# Reading the interface between a nanobody and ParE

How does a protein grip a surface that is both oily and charged? The site on our target, the plasmid stabilization protein ParE from Alphaproteobacteria, is mostly helical, with aromatic rings set among arginines and acidic side chains. A binder must cover the rings while accommodating charges that are otherwise content in water.

Every structure and outcome here is computed, so even a convincing effect on binding remains unmeasured.

The target: MQSHDLTLAAEEDLRGIWRYTYETWGFDQAETYFDRIEACCEAVGRKQAQSRALDGLPDGIRIHRCEHHYIVWLDGDRPIIIAILHERMDFMRRLKDRL

The starting binder, a 126-residue nanobody: QVQLVESGGGLVQAGGSLRLSCAASGRTSDIVQTGWFRQAQGKEREFVATIFTIDRETYYTNSVKGRFTISRDDATNTVYLQMNSLKPEDTAIYYCAARAGSYNLFKFKPSDFDYWGQGTQVTVSS

Predicted starting complex, target first:
């Protein structure tokens, strides 16, 4: 049993990351990068990821930088990952509809 | 619960073509993803191609993209792998595999797949 959950929106973020990487650099790179992202998600679930709060977000929302993406989650006994966003994205615009 | 039966393997010269079939039977309504893996002698089983059941999106390993095409016939619950421009390095046992579970998850490792066929040999001679 996983130590965390992903929202449907976060799962769609993962699909988008994988597709973009696949289309740009091919299958092997997509799988390698996806494995790194999944390891970060597991670290979030195990409370082993370095995290911080971000101004403008509700209490209990944490972020962690993983490679070129930020993992965003609602903290708790079983963290809920709500977004996985590229580091150059406008965080606040992308998160407003998920909170 | 789900049975997968491969057919269509054989011996072919380099540059030739083969079409593999994977017929699924049993409780197939939970299947979200079907794919082909291959195992050359002395090597690990590796991903070749997959098709998702509902949206029919397809994905390929680097070495076969542009040469192989995966497709699905819903009426017969059969998935095909059209293999063109075959090379000796395509020689392997080809396995059909199917996954139940969440449709939104992308899975490509053998350990992610729940049901497996017995395999069909493809041999490509020089």
């Amino acid at each position: 049993m996983q130590s965390h959950d992903l929202t449907l929106a976060a799962e769609e973020d993962l699909r988008g990351i994988w597709r973009y990487t696949y289309e740009t650099w091919g299958f092997d790179q997509a799988e390698t990068y996806f494995d790194r992202i999944e390891a970060c998600c597991e670290a979030v679930g195990r409370k082993q990821a370095q995290s911080r709060a971000l101004d403008g977000l509700p209490d209990g929302i944490r972020i962690h930088r993983c490679e070129h993406h930020y993992i965003v989650w609602l903290d708790g006994d079983r963290p809920i990952i709500i977004a996985i966003l590229h580091e150059r994205m406008d965080f606040m615009r992308r998160l407003k509809d998920r909170l | 619960q789900v049975q997968l039966v491969e057919s269509g393997g054989g011996l072919v010269q380099a540059g030739g073509s083969l079409r593999l079939s994977c017929a699924a039977s049993g409780r197939t309504s939970d299947i979200v993803q079907t794919g082909w893996f291959r195992q050359a002698q002395g090597k690990e089983r590796e991903f070749v191609a997959t098709i998702f059941t509902i949206d029919r999106e397809t994905y390929y390993t680097n070495s076969v993209k542009g040469r192989f095409t995966i497709s699905r016939d819903d009426a017969t619950n059969t998935v095909y792998l059209q293999m063109n421009s075959l090379k000796p390095e395509d020689t392997a046992i080809y396995y059909c595999a199917a996954r139940a579970g969440s449709y939104n998850l992308f899975k490509f490792k053998p350990s992610d797949f729940d049901y497996w066929g017995q395999g069909t040999q493809v041999t490509v001679s020089s």

Numbering runs sequentially along each chain, without an antibody scheme. Target residues mentioned here are numbered 38 or below, and binder residues 47 or above. Each variant is made from the incumbent, the best design so far, and compared with it.

## 1. D55T

In the binder's CDR2, D55 forms a salt bridge with the target's R15. For binding, is D55T an upgrade or a downgrade?

Prediction: an upgrade, and D55T is carried forward.

T55 makes no lasting contact with the target. The salt bridge seems dispensable, though the contacts do not explain why giving it up helps.

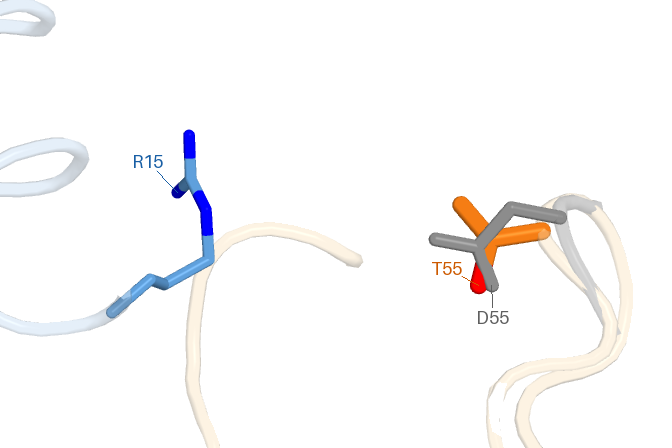
D55T near the target's R15, with the old side chain gray, the new one orange and target residues blue. Only one of the repeated predictions is pictured each time, with dashes for its possible hydrogen bonds; some don't hold up in repeat predictions, and the text doesn't count them.

## 2. F106R

F106, in CDR3, lies against the target's R15, W18 and R19. What is the verdict on F106R: tighter, looser or the same binding?

Prediction: much looser.

R106 loses that packing and puts positive charge near R19, while the binder's N104 lets go of the target's E11. Removing the ring and adding repulsion probably both hurt.

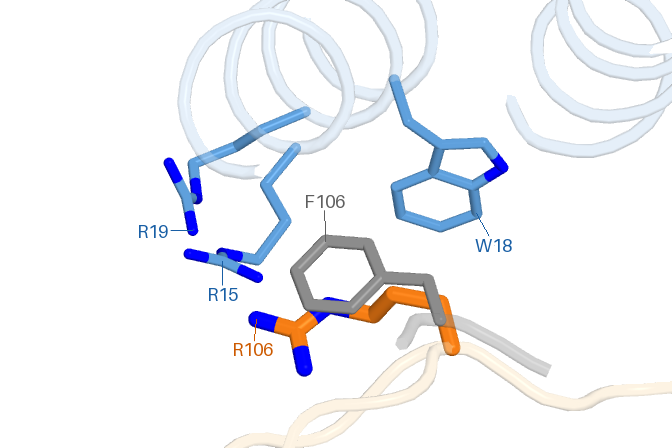
F106R with the target's R15, W18 and R19.

## 3. E57D and K107N

E57, in CDR2, forms a salt bridge with the target's R19; K107, in CDR3, has no stable partner in the incumbent. How will E57D with K107N affect complex formation?

Prediction: complex formation is disfavoured.

Neither new residue holds a contact, and the binder's K109 loses its bridge to the target's D35. Aspartate may be too short to reach R19, but the paired changes leave the blame uncertain.

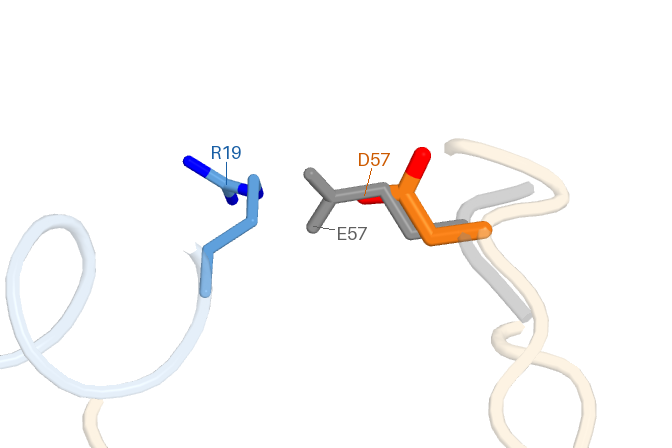
E57D with the target's R19.

## 4. F106E

The ring of F106 rests on the target's W18 and two arginines, R15 and R19. Should F106E be considered a downgrade from the incumbent?

Prediction: yes, a large one.

E106 still lies against R15 and W18, but loses R19 and forms no salt bridge. Opposite charge apparently cannot substitute for a broad, flat ring.

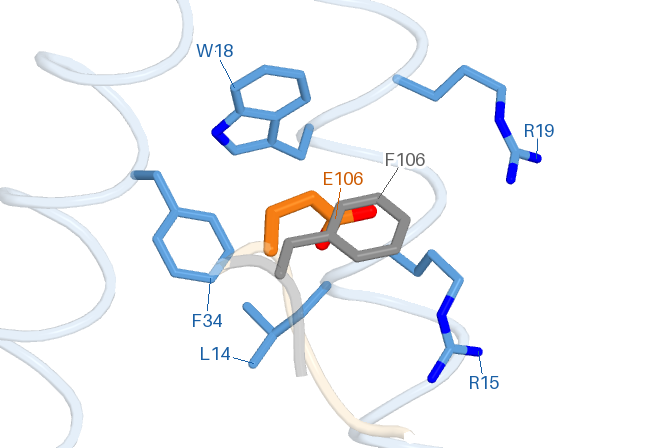
F106E amid the target's L14, R15, W18, R19 and F34.

## 5. F106E and K109Y

F106 covers the target's R15, W18 and R19, while K109, also in CDR3, bridges to E31 and D35. Is F106E with K109Y an upgrade or a downgrade?

Prediction: a severe downgrade.

No reliable bound arrangement emerges, so there are no new contacts to read. F106E already does badly alone, which leaves the cost of K109Y unknown.

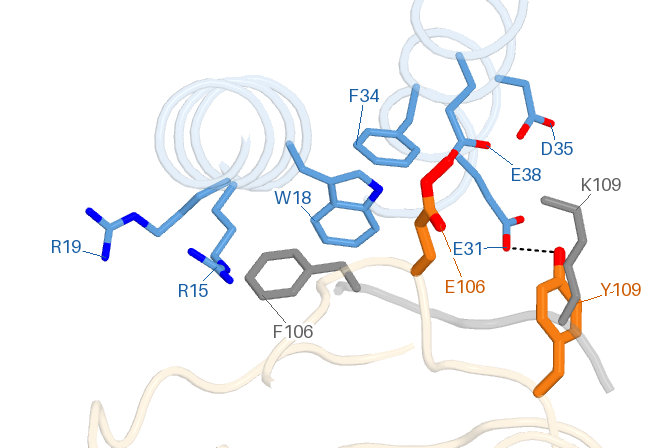
F106E and K109Y with the target's R15, W18, R19, E31, F34, D35 and E38.

## 6. F108L

F108, in CDR3, nestles against the target's W18 and F27. Does F108L make binding tighter, looser or the same?

Prediction: far looser.

L108 touches the same two rings. The binder's E57 gains a bridge to R15, but F106 slips off R19 and K109 loses E31. Perhaps the branched side chain seats the loop differently, disturbing its neighbours.

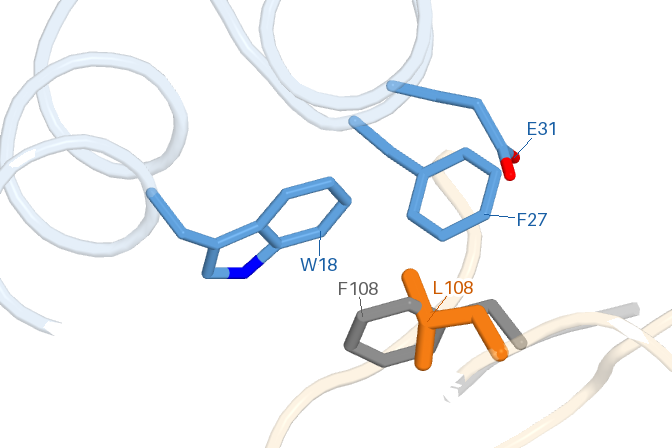
F108L with the target's W18, F27 and E31.

## 7. S102R and Y103H

Neither S102 nor Y103, both in CDR3, keeps a regular contact with the target in the incumbent. What will S102R with Y103H do to complex formation?

Prediction: it is essentially unaffected, and the incumbent stays.

R102 forms a salt bridge with the target's E11, while H103 finds no partner. The bridge may be worth little here, or the histidine may cancel its benefit.

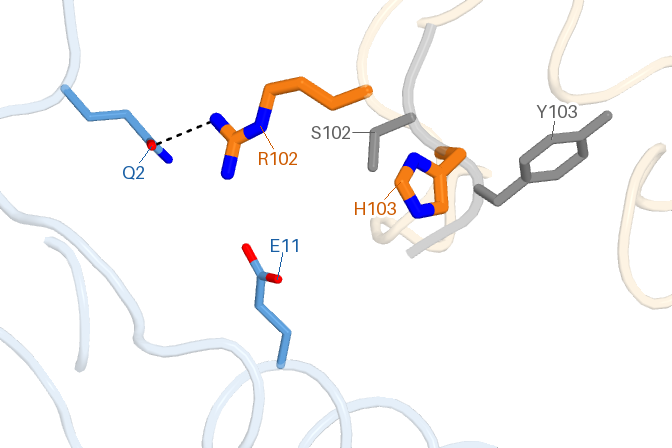
S102R and Y103H with the target's Q2 and E11.

## 8. F106Y

F106 presses its ring against the target's R15, W18 and R19. Does F106Y count as a downgrade from the incumbent?

Prediction: no, essentially a lateral move, so phenylalanine stays.

Y106 keeps the packing on R15 and W18 and hydrogen-bonds to R19. The ring appears to be what matters, with the hydroxyl tolerated but adding little.

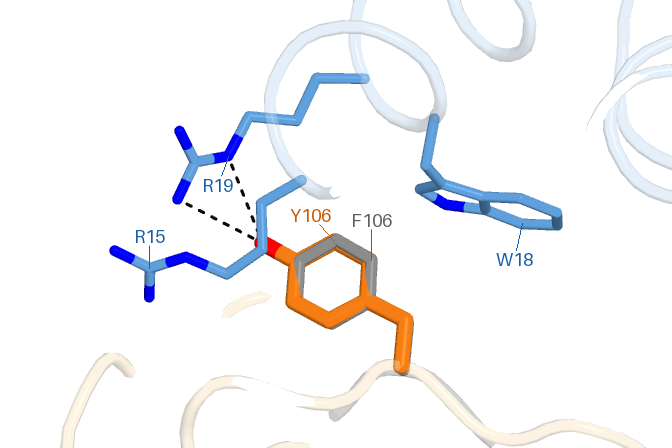
F106Y with the target's R15, W18 and R19.

## 9. F106K

F106 offers an uncharged face to the target's R15, W18 and R19. Is F106K an upgrade or a downgrade for binding?

Prediction: a large downgrade.

K106 gives up the packing and brings its positive charge close to R15. The binder's L105 gains contact with E11, but N104 loses hydrogen bonds and K109 loses E31. As with arginine, a missing ring and repulsion are the likely causes.

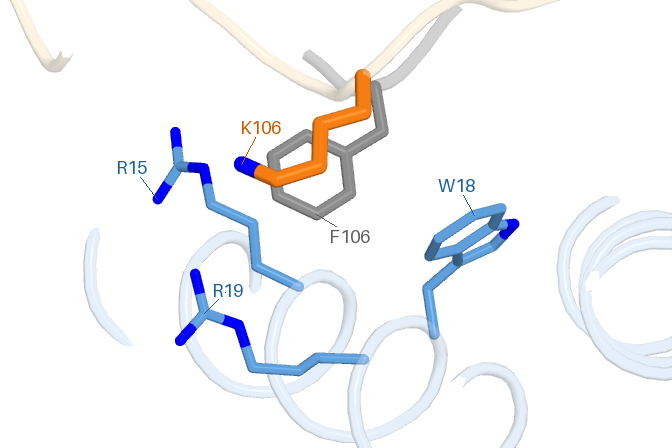
F106K with the target's R15, W18 and R19.

## 10. N104G and F108Q

In CDR3, N104 touches and hydrogen-bonds to the target's E11 and makes a backbone hydrogen bond with R15; F108 rests on W18 and F27. With N104G and F108Q, is binding tighter, looser or the same?

Prediction: looser.

G104 keeps only the backbone bond. Q108 meets F27 and E31 but leaves W18, and the binder's F106 loses both arginines. Poorer nonpolar cover or a floppier loop could be responsible; we cannot separate them.

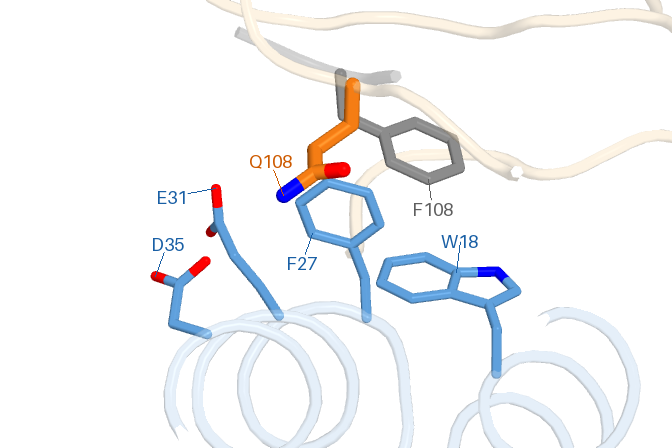
F108Q with the target's W18, F27, E31 and D35.

## 11. F108I

F108 sits against the target's aromatic W18 and F27. What does F108I mean for complex formation?

Prediction: complex formation is disfavoured.

I108 touches both rings and E31. Other contacts shuffle: the binder's F52 and E57 gain R15 and T61 gains F27, while K65 leaves Y22 and N104 loses its hydrogen bonds. As with leucine, greasiness seems insufficient without a suitable shape.

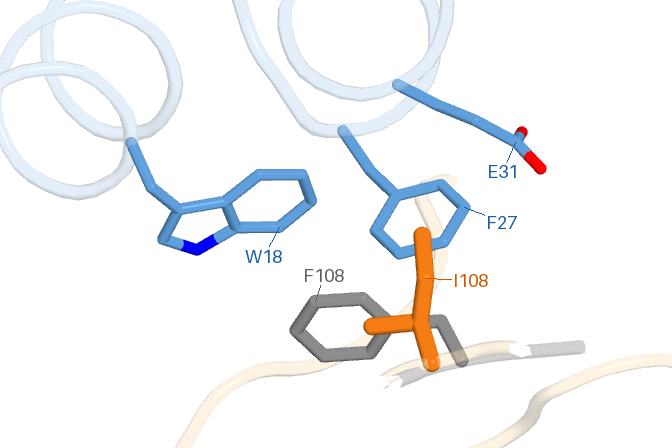
F108I with the target's W18, F27 and E31.

## 12. F106D

F106 spans the target's R15, W18 and R19. Should we regard F106D as a downgrade from the incumbent?

Prediction: yes, a steep one.

D106 leaves all three and lies against the target's F34, near the similarly negative E38. Charges of either sign fare badly at this position, pointing to the lost ring as the common cause.

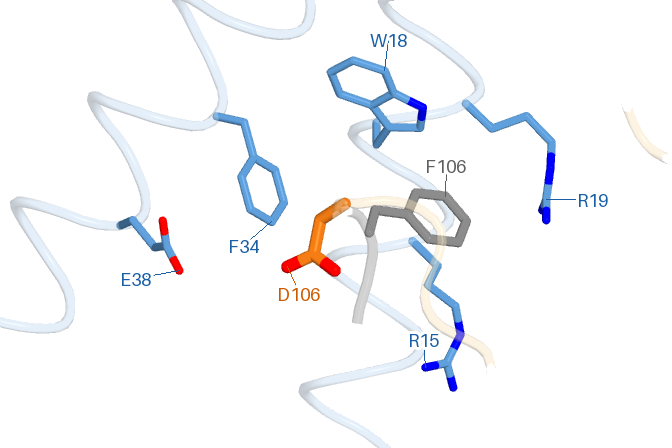
F106D with the target's R15, W18, R19, F34 and E38.

## 13. E57M

E57 pairs its negative charge with the target's R19. Is E57M an upgrade or a downgrade?

Prediction: a major downgrade.

M57 only grazes R19, and the binder's N104 loses its hold on E11 and R15. Methionine has length without charge, and aspartate charge without length; the position probably needs both.

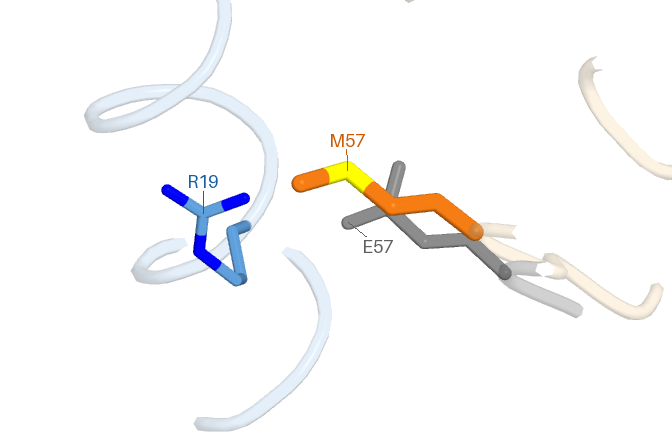
E57M with the target's R19.

## 14. Y59K

Y59, in CDR2, leans on the target's W18 and Y22. What is the verdict on Y59K: tighter, looser or unchanged?

Prediction: much looser.

The model settles on no trustworthy placement of the binder, so any explanation is tentative. Lysine removes a ring from an aromatic patch and may bring positive charge near the target's R19.

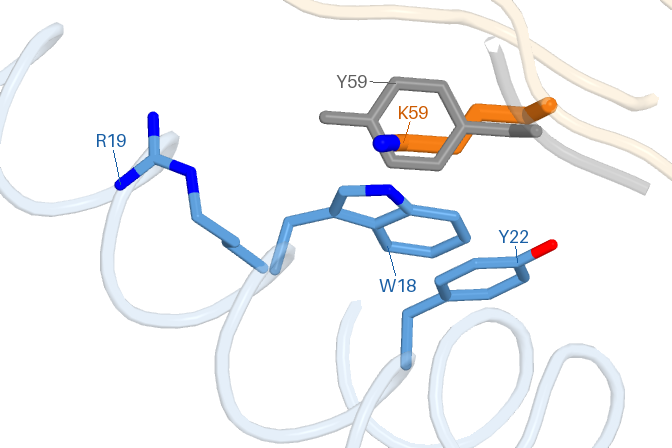
Y59K with the target's W18, R19 and Y22.

## 15. Y59F and F108M

Y59 contacts the target's W18 and Y22, and F108 contacts W18 and F27. How will Y59F with F108M affect complex formation?

Prediction: complex formation is favoured, and both changes join D55T in the incumbent.

F59 keeps the same partners, while M108 touches W18, F27 and E31. The binder's L105 takes over contact with E11 from N104. Flexible, unbranched methionine may fit where leucine and isoleucine struggle, but neither change can claim the credit alone.

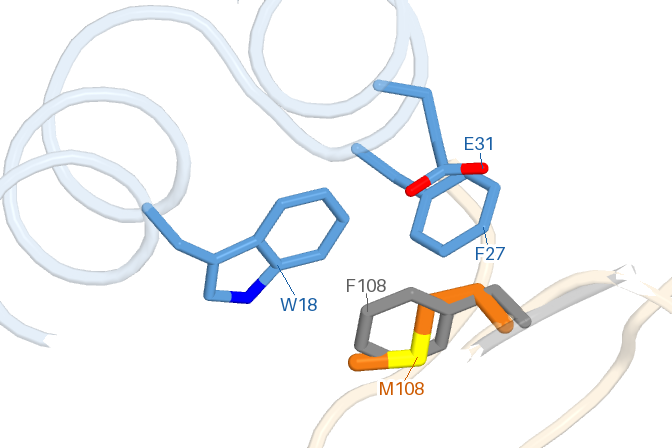
F108M with the target's W18, F27 and E31.

## 16. F59Y and K107N

F59 rests on the target's W18 and Y22, and in this incumbent K107 forms a salt bridge with E38. Is F59Y with K107N a downgrade?

Prediction: yes, a large one.

Y59 keeps both partners, but N107 merely brushes F34 and E38, and contacts of the binder's N104, L105 and F106 weaken. The lost bridge is a plausible cause, although the restored hydroxyl may contribute.

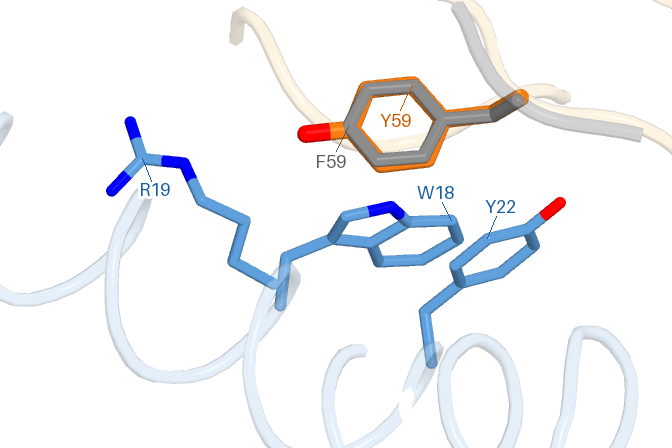
F59Y with the target's W18, R19 and Y22.

## 17. Y103H and M108Y

Y103 only skims the target's Q2, L6 and E11, while M108 fits against W18, F27 and E31. Is Y103H with M108Y an upgrade or a downgrade?

Prediction: a downgrade.

H103 scarcely reaches E11. Y108 keeps methionine's partners and adds a hydrogen bond to D35, but the binder's F106 leaves both arginines and K65 leaves Y22. The bulkier residue may displace its neighbours, though histidine could share the blame.

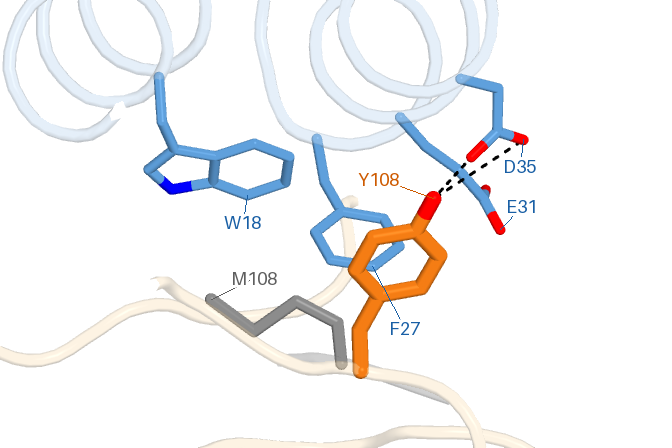
M108Y with the target's W18, F27, E31 and D35.

## 18. S102R

S102 makes no persistent contact with the target. Does S102R make binding tighter, looser or the same?

Prediction: tighter, and S102R is carried forward.

R102 forms a salt bridge with the target's E11, the likely source of the gain. Variant 7 makes the same bridge without benefit, but it also carries Y103H and lacks Y59F and F108M, so context may matter.

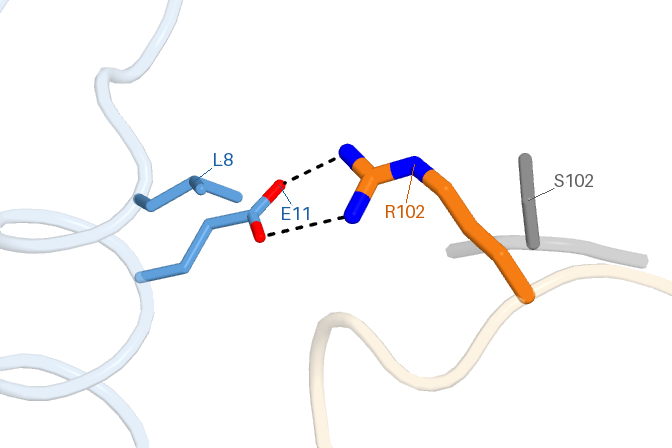
S102R with the target's L8 and E11.

## What this target wants

The best design carries D55T, Y59F, S102R and F108M. It is predicted to bind far better than the start, with a confidently modelled interface.

Its sequence: QVQLVESGGGLVQAGGSLRLSCAASGRTSDIVQTGWFRQAQGKEREFVATIFTITRETFYTNSVKGRFTISRDDATNTVYLQMNSLKPEDTAIYYCAARAGRYNLFKMKPSDFDYWGQGTQVTVSS

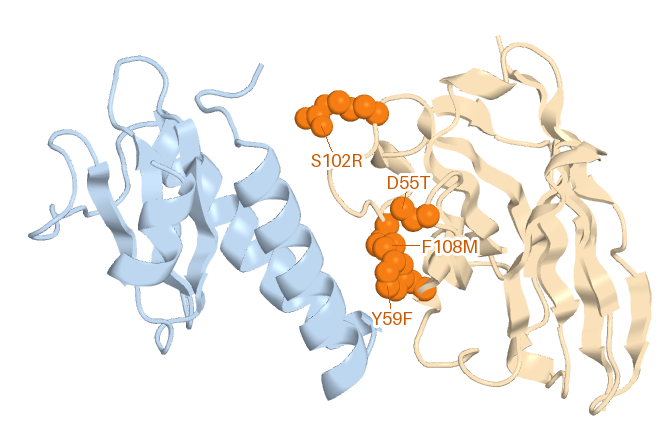
The final complex, with the target pale blue, the binder pale orange and side chains that differ from the start as orange spheres.

The predictions favour a nonpolar centre around the target's W18. Binder position 106 needs an aromatic ring, phenylalanine or tyrosine. Position 59 also prefers a ring, and does best as phenylalanine alongside methionine at 108. The framework residues F47, Y60, N62 and K65, never varied here, contact the target's Y22, F27 and D28.

Around that centre, the predictions favour long, matching charges: the binder's E57 against the target's R19, and R102 against E11. K107 against E38 and K109 against E31 and D35 look worth keeping, though neither is tested alone. At 55, threonine is preferred to aspartate despite the lost salt bridge.

They argue against any charge at 106, lysine at 59, leucine or isoleucine at 108, and giving up the glutamate at 57. Be wary, too, of a new contact that arrives at the expense of the packing around F106.